Mutating a Helical Minibinder Against a DUF7832 Domain

The target was a bacterial DUF7832 domain-containing protein.

Target sequence: MKYDDQKWHLNDDFPMGLDEKYALTHIGFFITWIIEHNLESKLLSSKFHNEINLLKNRAITGVDFILRCCDNKLSSDDLNDTGNQFAEFYYASDQYFDDYVDLSDPHKDSIFLEPNSWDKYDEVKNIIDKRFNNWLKNSKIL

Starting binder sequence: KEEEEEDDEDMAELSKIKNEYSKLKRQLKLLIKSMNEGGGGDEELIIIIFIMVKMKILEDIYEELKRRRRRR

Backbone model:
Amino acid sequence: MKYDDQKWHLNDDFPMGLDEKYALTHIGFFITWIIEHNLESKLLSSKFHNEINLLKNRAITGVDFILRCCDNKLSSDDLNDTGNQFAEFYYASDQYFDDYVDLSDPHKDSIFLEPNSWDKYDEVKNIIDKRFNNWLKNSKIL
Amino acid sequence: KEEEEEDDEDMAELSKIKNEYSKLKRQLKLLIKSMNEGGGGDEELIIIIFIMVKMKILEDIYEELKRRRRRR
Repeated sequence: MKYDDQKWHLNDDFPMGLDEKYALTHIGFFITWIIEHNLESKLLSSKFHNEINLLKNRAITGVDFILRCCDNKLSSDDLNDTGNQFAEFYYASDQYFDDYVDLSDPHKDSIFLEPNSWDKYDEVKNIIDKRFNNWLKNSKIL
Repeated sequence: KEEEEEDDEDMAELSKIKNEYSKLKRQLKLLIKSMNEGGGGDEELIIIIFIMVKMKILEDIYEELKRRRRRR
């Protein structure tokens, strides 16, 4: 299953002159959060151990990681079982995209003009943390 | 391969609708802020109503396309 793909965003509404890699910014933040919580698949961690360490040290961005390791997409093969259960609940449902839009600068013409920066990641991760913790509480009751 | 390309086309269409919806939502946020700060008039109110109608139309299209995908 693909949760997201760079090419889905590369349409005529994608900002003119913007590097196409910045269609991946929101995906990159999500995979960064996944890796910081050890929710990546064993296949991903064994094959790309060095890139995971670079990402955890903030030496590369999540966009860089998606480009190097994930074939410009986010798929179920990148996540472990818990990661996939959360991504199906939060990512596939469009709740993550809604949160990302709510955090975005409304003065910018496109969501894809949001900065690929660690300051922005810190904002995004706080929301993902909240959603994940609420999801864990509700899932364990059921 | 053909099924994967058809899914990608459907997801690209849904993504385009989501992106347009998000753009309208952000424009609406700015217009409401402008009106609350005393800058608004009848013209801005008309624009707000137009944006809200357009957002509702996009929501309806998005949900219809999602229903069509479920039959797959």

All structures and effects on binding described here are computational predictions, not measurements.

Following A12W/K18L/S22I/R26L, the first candidate was predicted to bind much more weakly than the starting design. In the original binder's first helix, Ala12 rested on target Trp8, Lys18 formed a salt bridge with target Asp94, Ser22 lay against target Val101, and Arg26 hydrogen bonded to the target backbone at Lys108 and Ser110. The mutant could not be placed reliably, so the loss could not be traced to any one mutation.

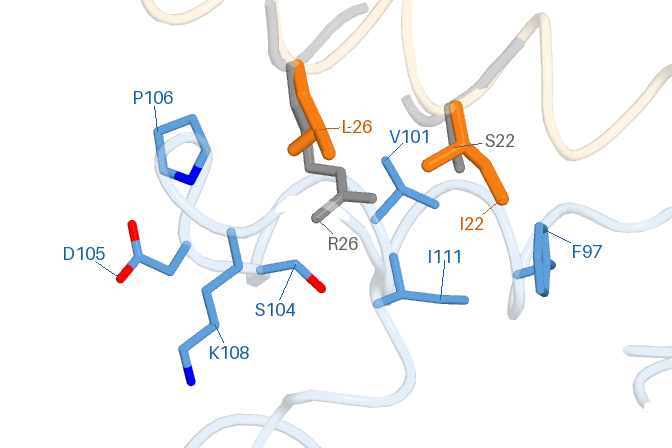
R26L and S22I near target Phe97, Val101 and Pro106, with old side chains in gray, new ones in orange and target residues in blue. These views use one predicted model apiece and draw its polar contacts as dashes; the description keeps to bonds found in a majority of the models.

The D8K/K16E candidate was classed as reducing predicted affinity. Binder Asp8 had paired with target Lys2 and Lys7, and binder Lys16 with target Asp12. Reversing both charges could turn attraction into repulsion, although no dependable model of the complex emerged to confirm it.

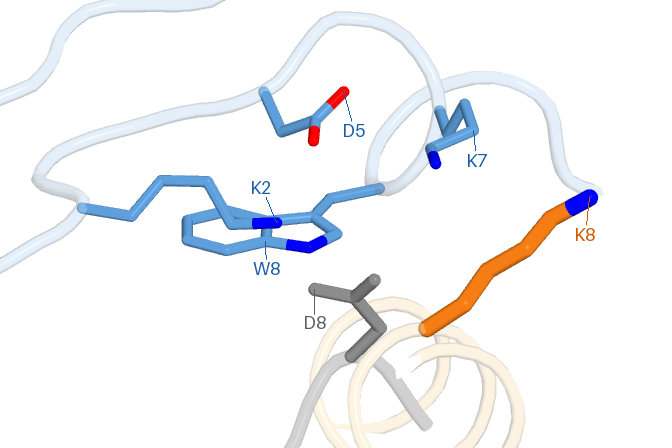
D8K beside target Lys2, Asp5, Lys7 and Trp8.

The sequence containing E4K/S15D/K25E/L30A was predicted to bind far more loosely, again with an uncertain placement. Binder Glu4 had only grazed the target, but Ser15 had contacted target Trp8 and His9, Lys25 had paired with target Asp102, and Leu30 had covered target Pro106 and His107. A charge beside an aromatic ring, a reversed ion pair and a smaller hydrophobic side chain were all plausible costs.

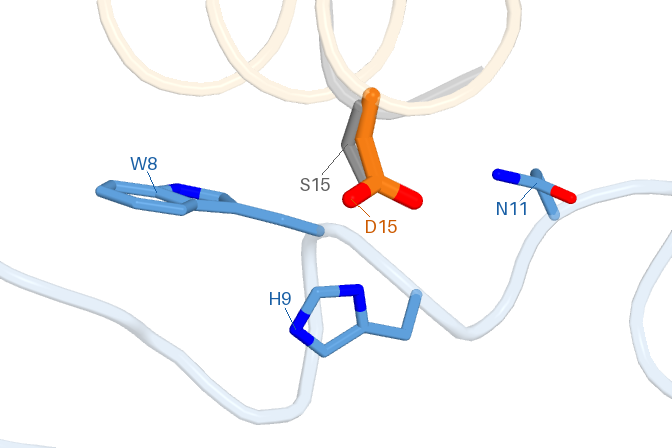
S15D beside target Trp8, His9 and Asn11.

Introduced into the starting binder, M11I/K16H/R26N compromised the computed affinity. Binder Ile11 packed on target Trp8 as methionine had. His16 exchanged the salt bridge to target Asp12 for a hydrogen bond to Asp13, while the shorter Asn26 bonded to target Ser104 and kept Pro106 but lost Val101 and arginine's backbone bonds. New contacts from binder Lys25 and Lys29 apparently did not compensate.

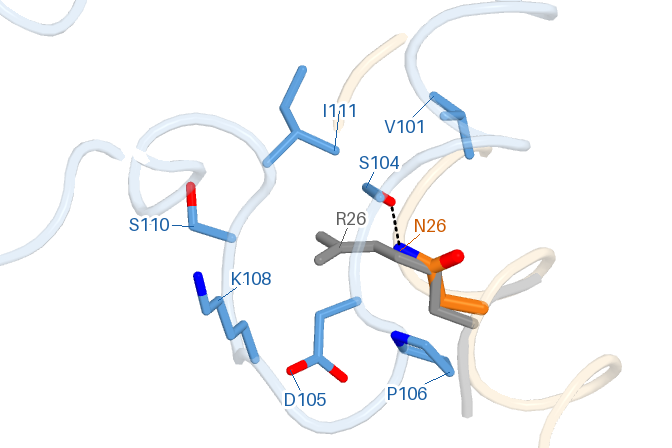
R26N among target Val101, Ser104, Pro106 and Lys108.

When D8S/A12M was introduced, predicted binding was essentially unchanged, and the starting design remained the current lead. Binder Ser8 gave up both salt bridges and only brushed target Lys7 and Trp8, whereas Met12 kept Trp8 and also reached target Asn11. Either the bridges were worth little, perhaps because target Asp5 repelled the aspartate, or the added packing offset their loss.

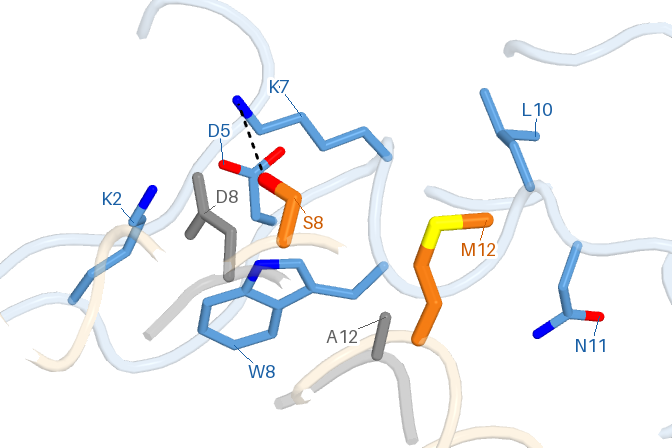
D8S and A12M near target Lys2, Lys7, Trp8 and Asn11.

The complex bearing D8Y/K16E was predicted to be looser than that of the current lead. Binder Tyr8 packed on target Lys7 and Trp8 without aspartate's polar bonds, and Glu16 lay against target Asn11 with no bridge to Asp12. All three candidates that had replaced Lys16 had lost ground, suggesting that a positive charge suited this acidic loop, although none changed it alone.

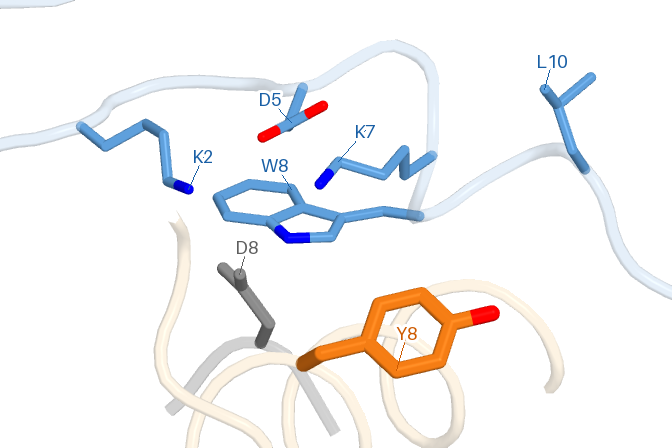
D8Y beside target Lys2, Lys7 and Trp8.

Following S15A/S22A, the binder was predicted to bind more strongly, and this candidate became the current lead. Binder Ala15 still packed on target Trp8, despite losing serine's hydrogen bond to His9, and Ala22 still packed on target Val101. Alanine favors a helix and has no hydroxyl to strip of water against a nonpolar surface, which may explain the pair's benefit.

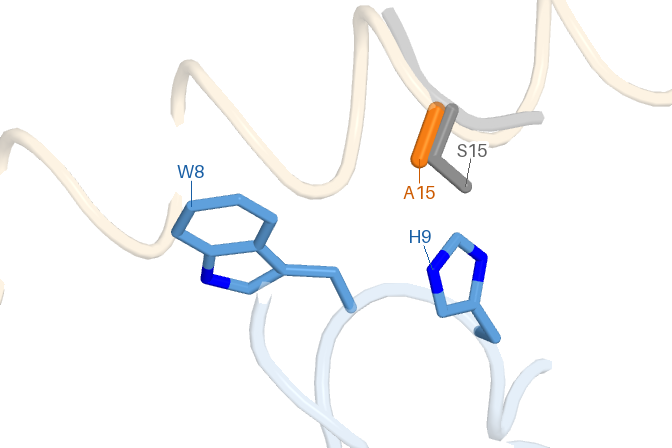
S15A beside target Trp8 and His9.

The E4N/A22I candidate fell into the affinity-reducing class, with a large predicted loss. Binder Asn4 gave up only a marginal contact with target Lys2. Ile22 touched target Phe97 as well as Val101, but binder Ala12 left target Trp8, and Lys18 switched its salt bridge from target Asp94 to Asp98. The branched side chain probably displaced the helix, sacrificing distant contacts for a local one.

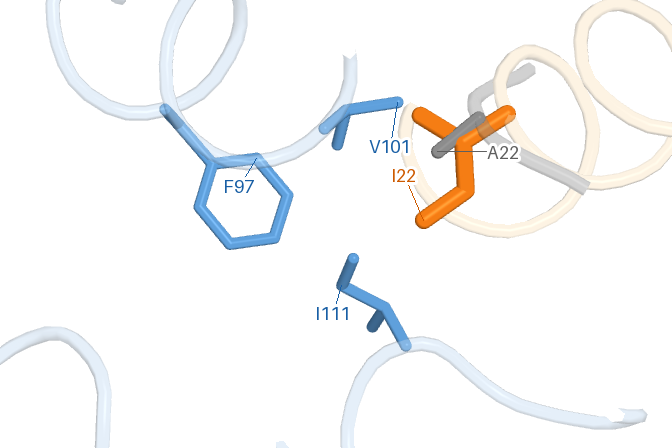
A22I among target Phe97, Val101 and Ile111.

The sequence containing N19R/K25H/K29L was expected to bind much more loosely. Binder Arg19 kept asparagine's contacts with target His9 and Phe112 and added bonds to Asn11 and Asp13. However, His25 and Leu29 made no lasting contact, whereas the lysines had engaged the side chain and backbone of target Asp102, respectively. Binder Ala15 also left target Trp8. These losses seemed to outweigh the arginine's gains.

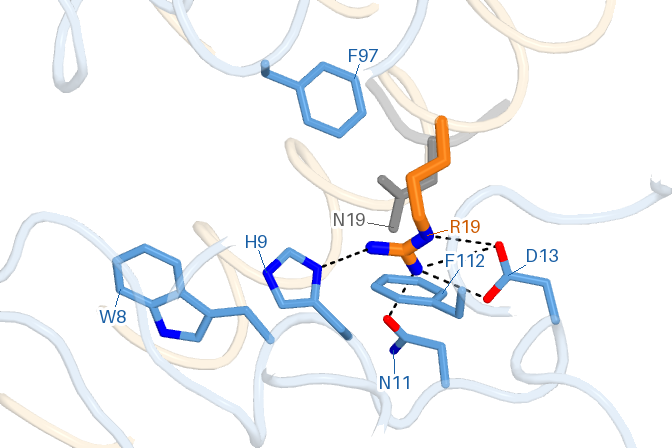
N19R among target His9, Asn11, Asp13 and Phe112.

Introduced into the current lead, N19T/E20Q/G38N improved the predicted affinity, and all three mutations were carried forward. Binder Glu20 had sat near the like charge of target Asp13, and neutral Gln20 hydrogen bonded to it instead. Thr19 lost the bond to target His9 and only skimmed Phe97, Ile111 and Phe112, while position 38 remained off the interface. Relief of repulsion was the likeliest explanation, though it was not tested separately.

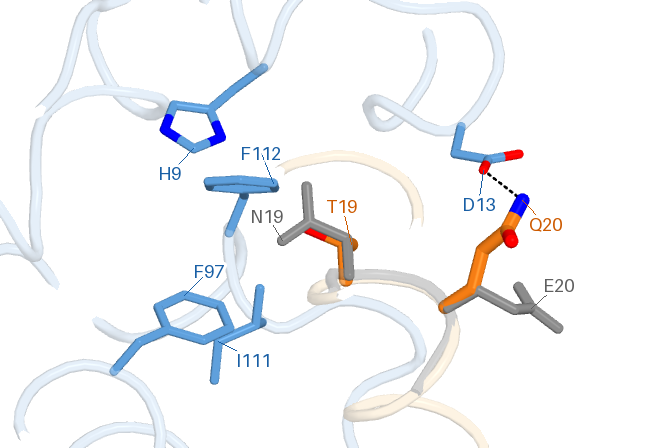
N19T and E20Q near target His9, Asp13 and Phe112.

When A15P/A22E was introduced, predicted binding was greatly weakened, and no credible binding arrangement was found. Both binder alanines had faced nonpolar target side chains, Trp8 and Val101. Proline tends to disrupt a helix, and glutamate would bring a longer, charged group to Val101 on an already acidic surface, so either could have been responsible.

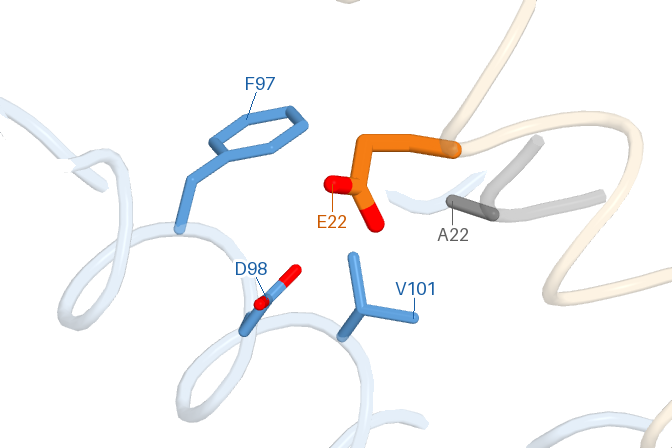
A22E near target Phe97, Asp98 and Val101.

The complex bearing D8E/K18I/R26Y was likely to be far looser, according to the prediction. Binder Glu8 kept the bridge to target Lys2 but not Lys7, and Ile18 packed on target Asp94 and Phe97 without lysine's ion pair. Tyr26 kept target Pro106 and bonded to the Ser104 backbone but lost Val101 and Ile111. Binder Lys25 also moved from target Asp102 to Asp98, and Leu30 left target His107, as though the rigid ring had shifted this end of the helix.

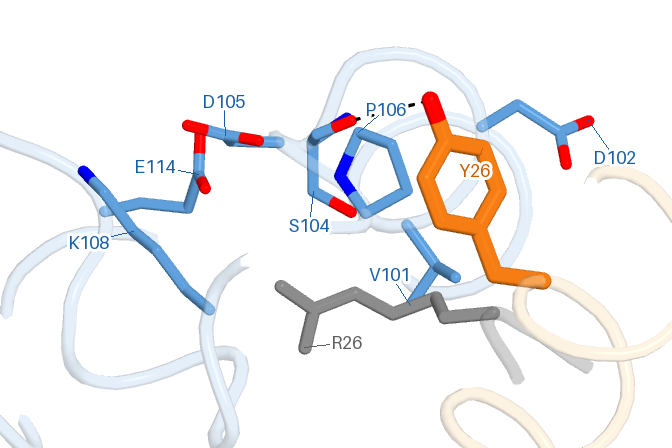
R26Y among target Val101, Asp102, Ser104 and Pro106.

Following D8E/M11Q, the binder was predicted to bind about as strongly as before, and the mutations were not kept. Binder Glu8 again retained target Lys2 and Trp8, Gln11 packed on Trp8 as methionine had, and Lys66 gained a bridge to target Asp94. The apparent tolerance of D8E pointed toward K18I or R26Y as the source of the previous loss.

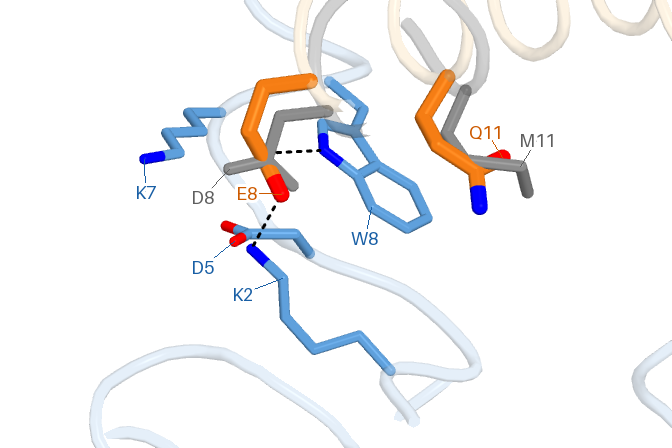
D8E and M11Q near target Lys2, Lys7 and Trp8.

The E2T/R26L/K33M/G41T candidate was classed as enhancing predicted affinity and became the current lead. Binder Leu26 abandoned arginine's hydrogen bonds but packed on target Val101, Ser104 and Pro106. Met33 lightly touched target Pro106 and His107, where lysine had made no stable contact, and positions 2 and 41 stayed clear of the target. Nonpolar coverage around Pro106 may have supplied the gain, though no mutation was isolated. The first candidate had also contained R26L, so its loss probably arose from the accompanying mutations.

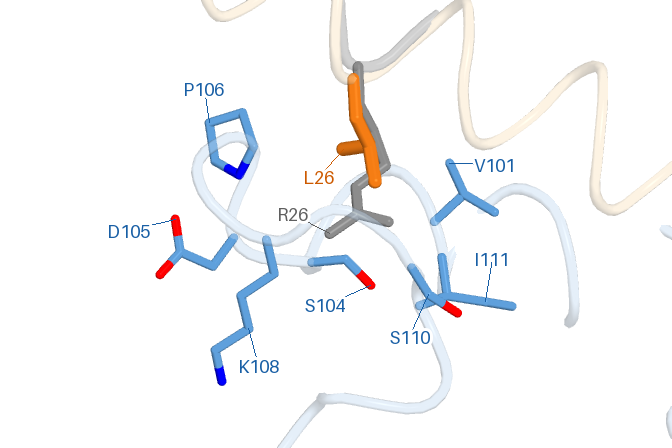
R26L among target Val101, Ser104, Pro106 and Ile111.

The sequence containing D8F/A15I/K29R was predicted to bind far more loosely. Binder Phe8 packed on target Lys7 and Trp8 without salt bridges, Ile15 reached His9 as well as Trp8, and Arg29 added backbone hydrogen bonds at target Val101, Asp102 and Ser104. Yet binder Ala12 lost target Trp8, and Leu26 lost target Val101. As with A22I, extra bulk may have kept the helix from seating closely.

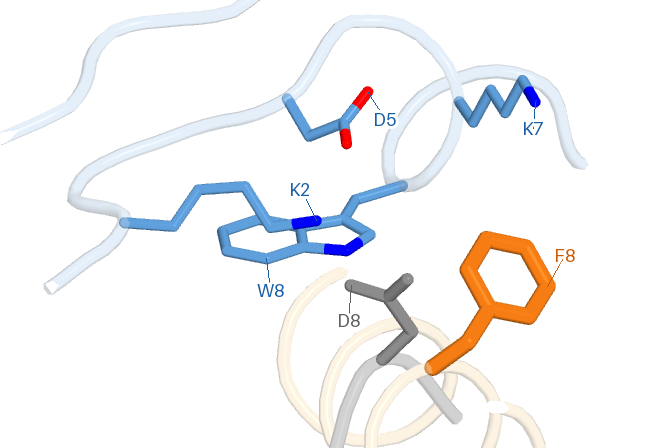
D8F beside target Lys2, Lys7 and Trp8.

Introduced into the current lead, K29A/M33I/Y62W lowered the computed affinity and was set aside. Binder Ala29 still packed on target Pro106, while Ile33 lost methionine's light contact with His107. On the second helix, Trp62 kept tyrosine's hydrogen bond to target Asp94 and added packing. Binder Leu26 slipped from target Val101 toward Ser110, but these modest changes did not clearly explain the result.

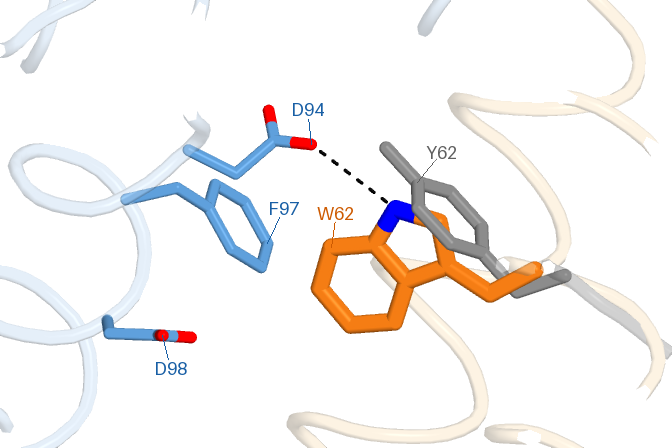
Y62W near target Asp94, Phe97 and Asp98.

The best design overall combined S15A/S22A, N19T/E20Q/G38N and E2T/R26L/K33M/G41T. It was predicted to bind far better than the starting design, with a confidently modelled interface.

Final binder sequence: KTEEEEDDEDMAELAKIKTQYAKLKLQLKLLIMSMNENGGTDEELIIIIFIMVKMKILEDIYEELKRRRRRR

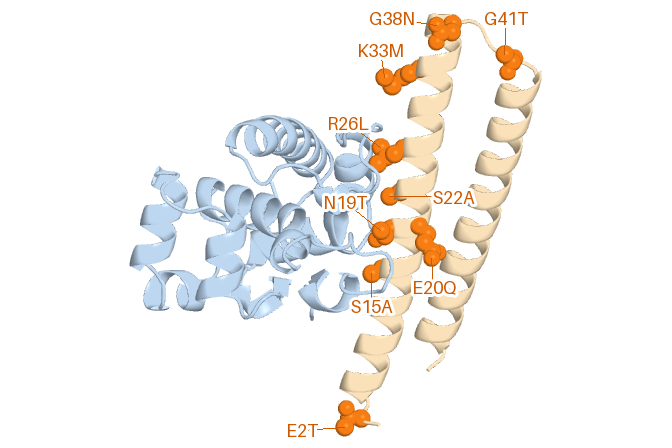
The whole final complex, with the target in pale blue, the binder in pale orange and the side chains that differ from the start as orange spheres.

For this target, the predictions favored one closely seated helix running from target Trp8, past Phe97 and Val101, to Pro106 and His107. Alanine suited binder positions 15 and 22, facing Trp8 and Val101, and leucine suited positions 26 and 30 at the Pro106 end. Binder positions 11 and 12 also covered Trp8 but appeared more forgiving. Around these contacts, the favored designs kept binder Lys16, Lys18 and Lys25 opposite target Asp12, Asp94 and Asp102, with Lys29 on Pro106, neutral Gln20 at Asp13, and Tyr62 bonding to Asp94. Binder position 8 seemed to accept an acidic or small polar side chain.

Although the mutations were always tested in groups, the predictions argued against bulk or charge at binder positions 15 and 22, proline within the helix, aromatic rings at 8 and 26, and loss of the lysines facing target aspartates. Added contacts often accompanied weaker predicted binding when the helix lost its hold elsewhere.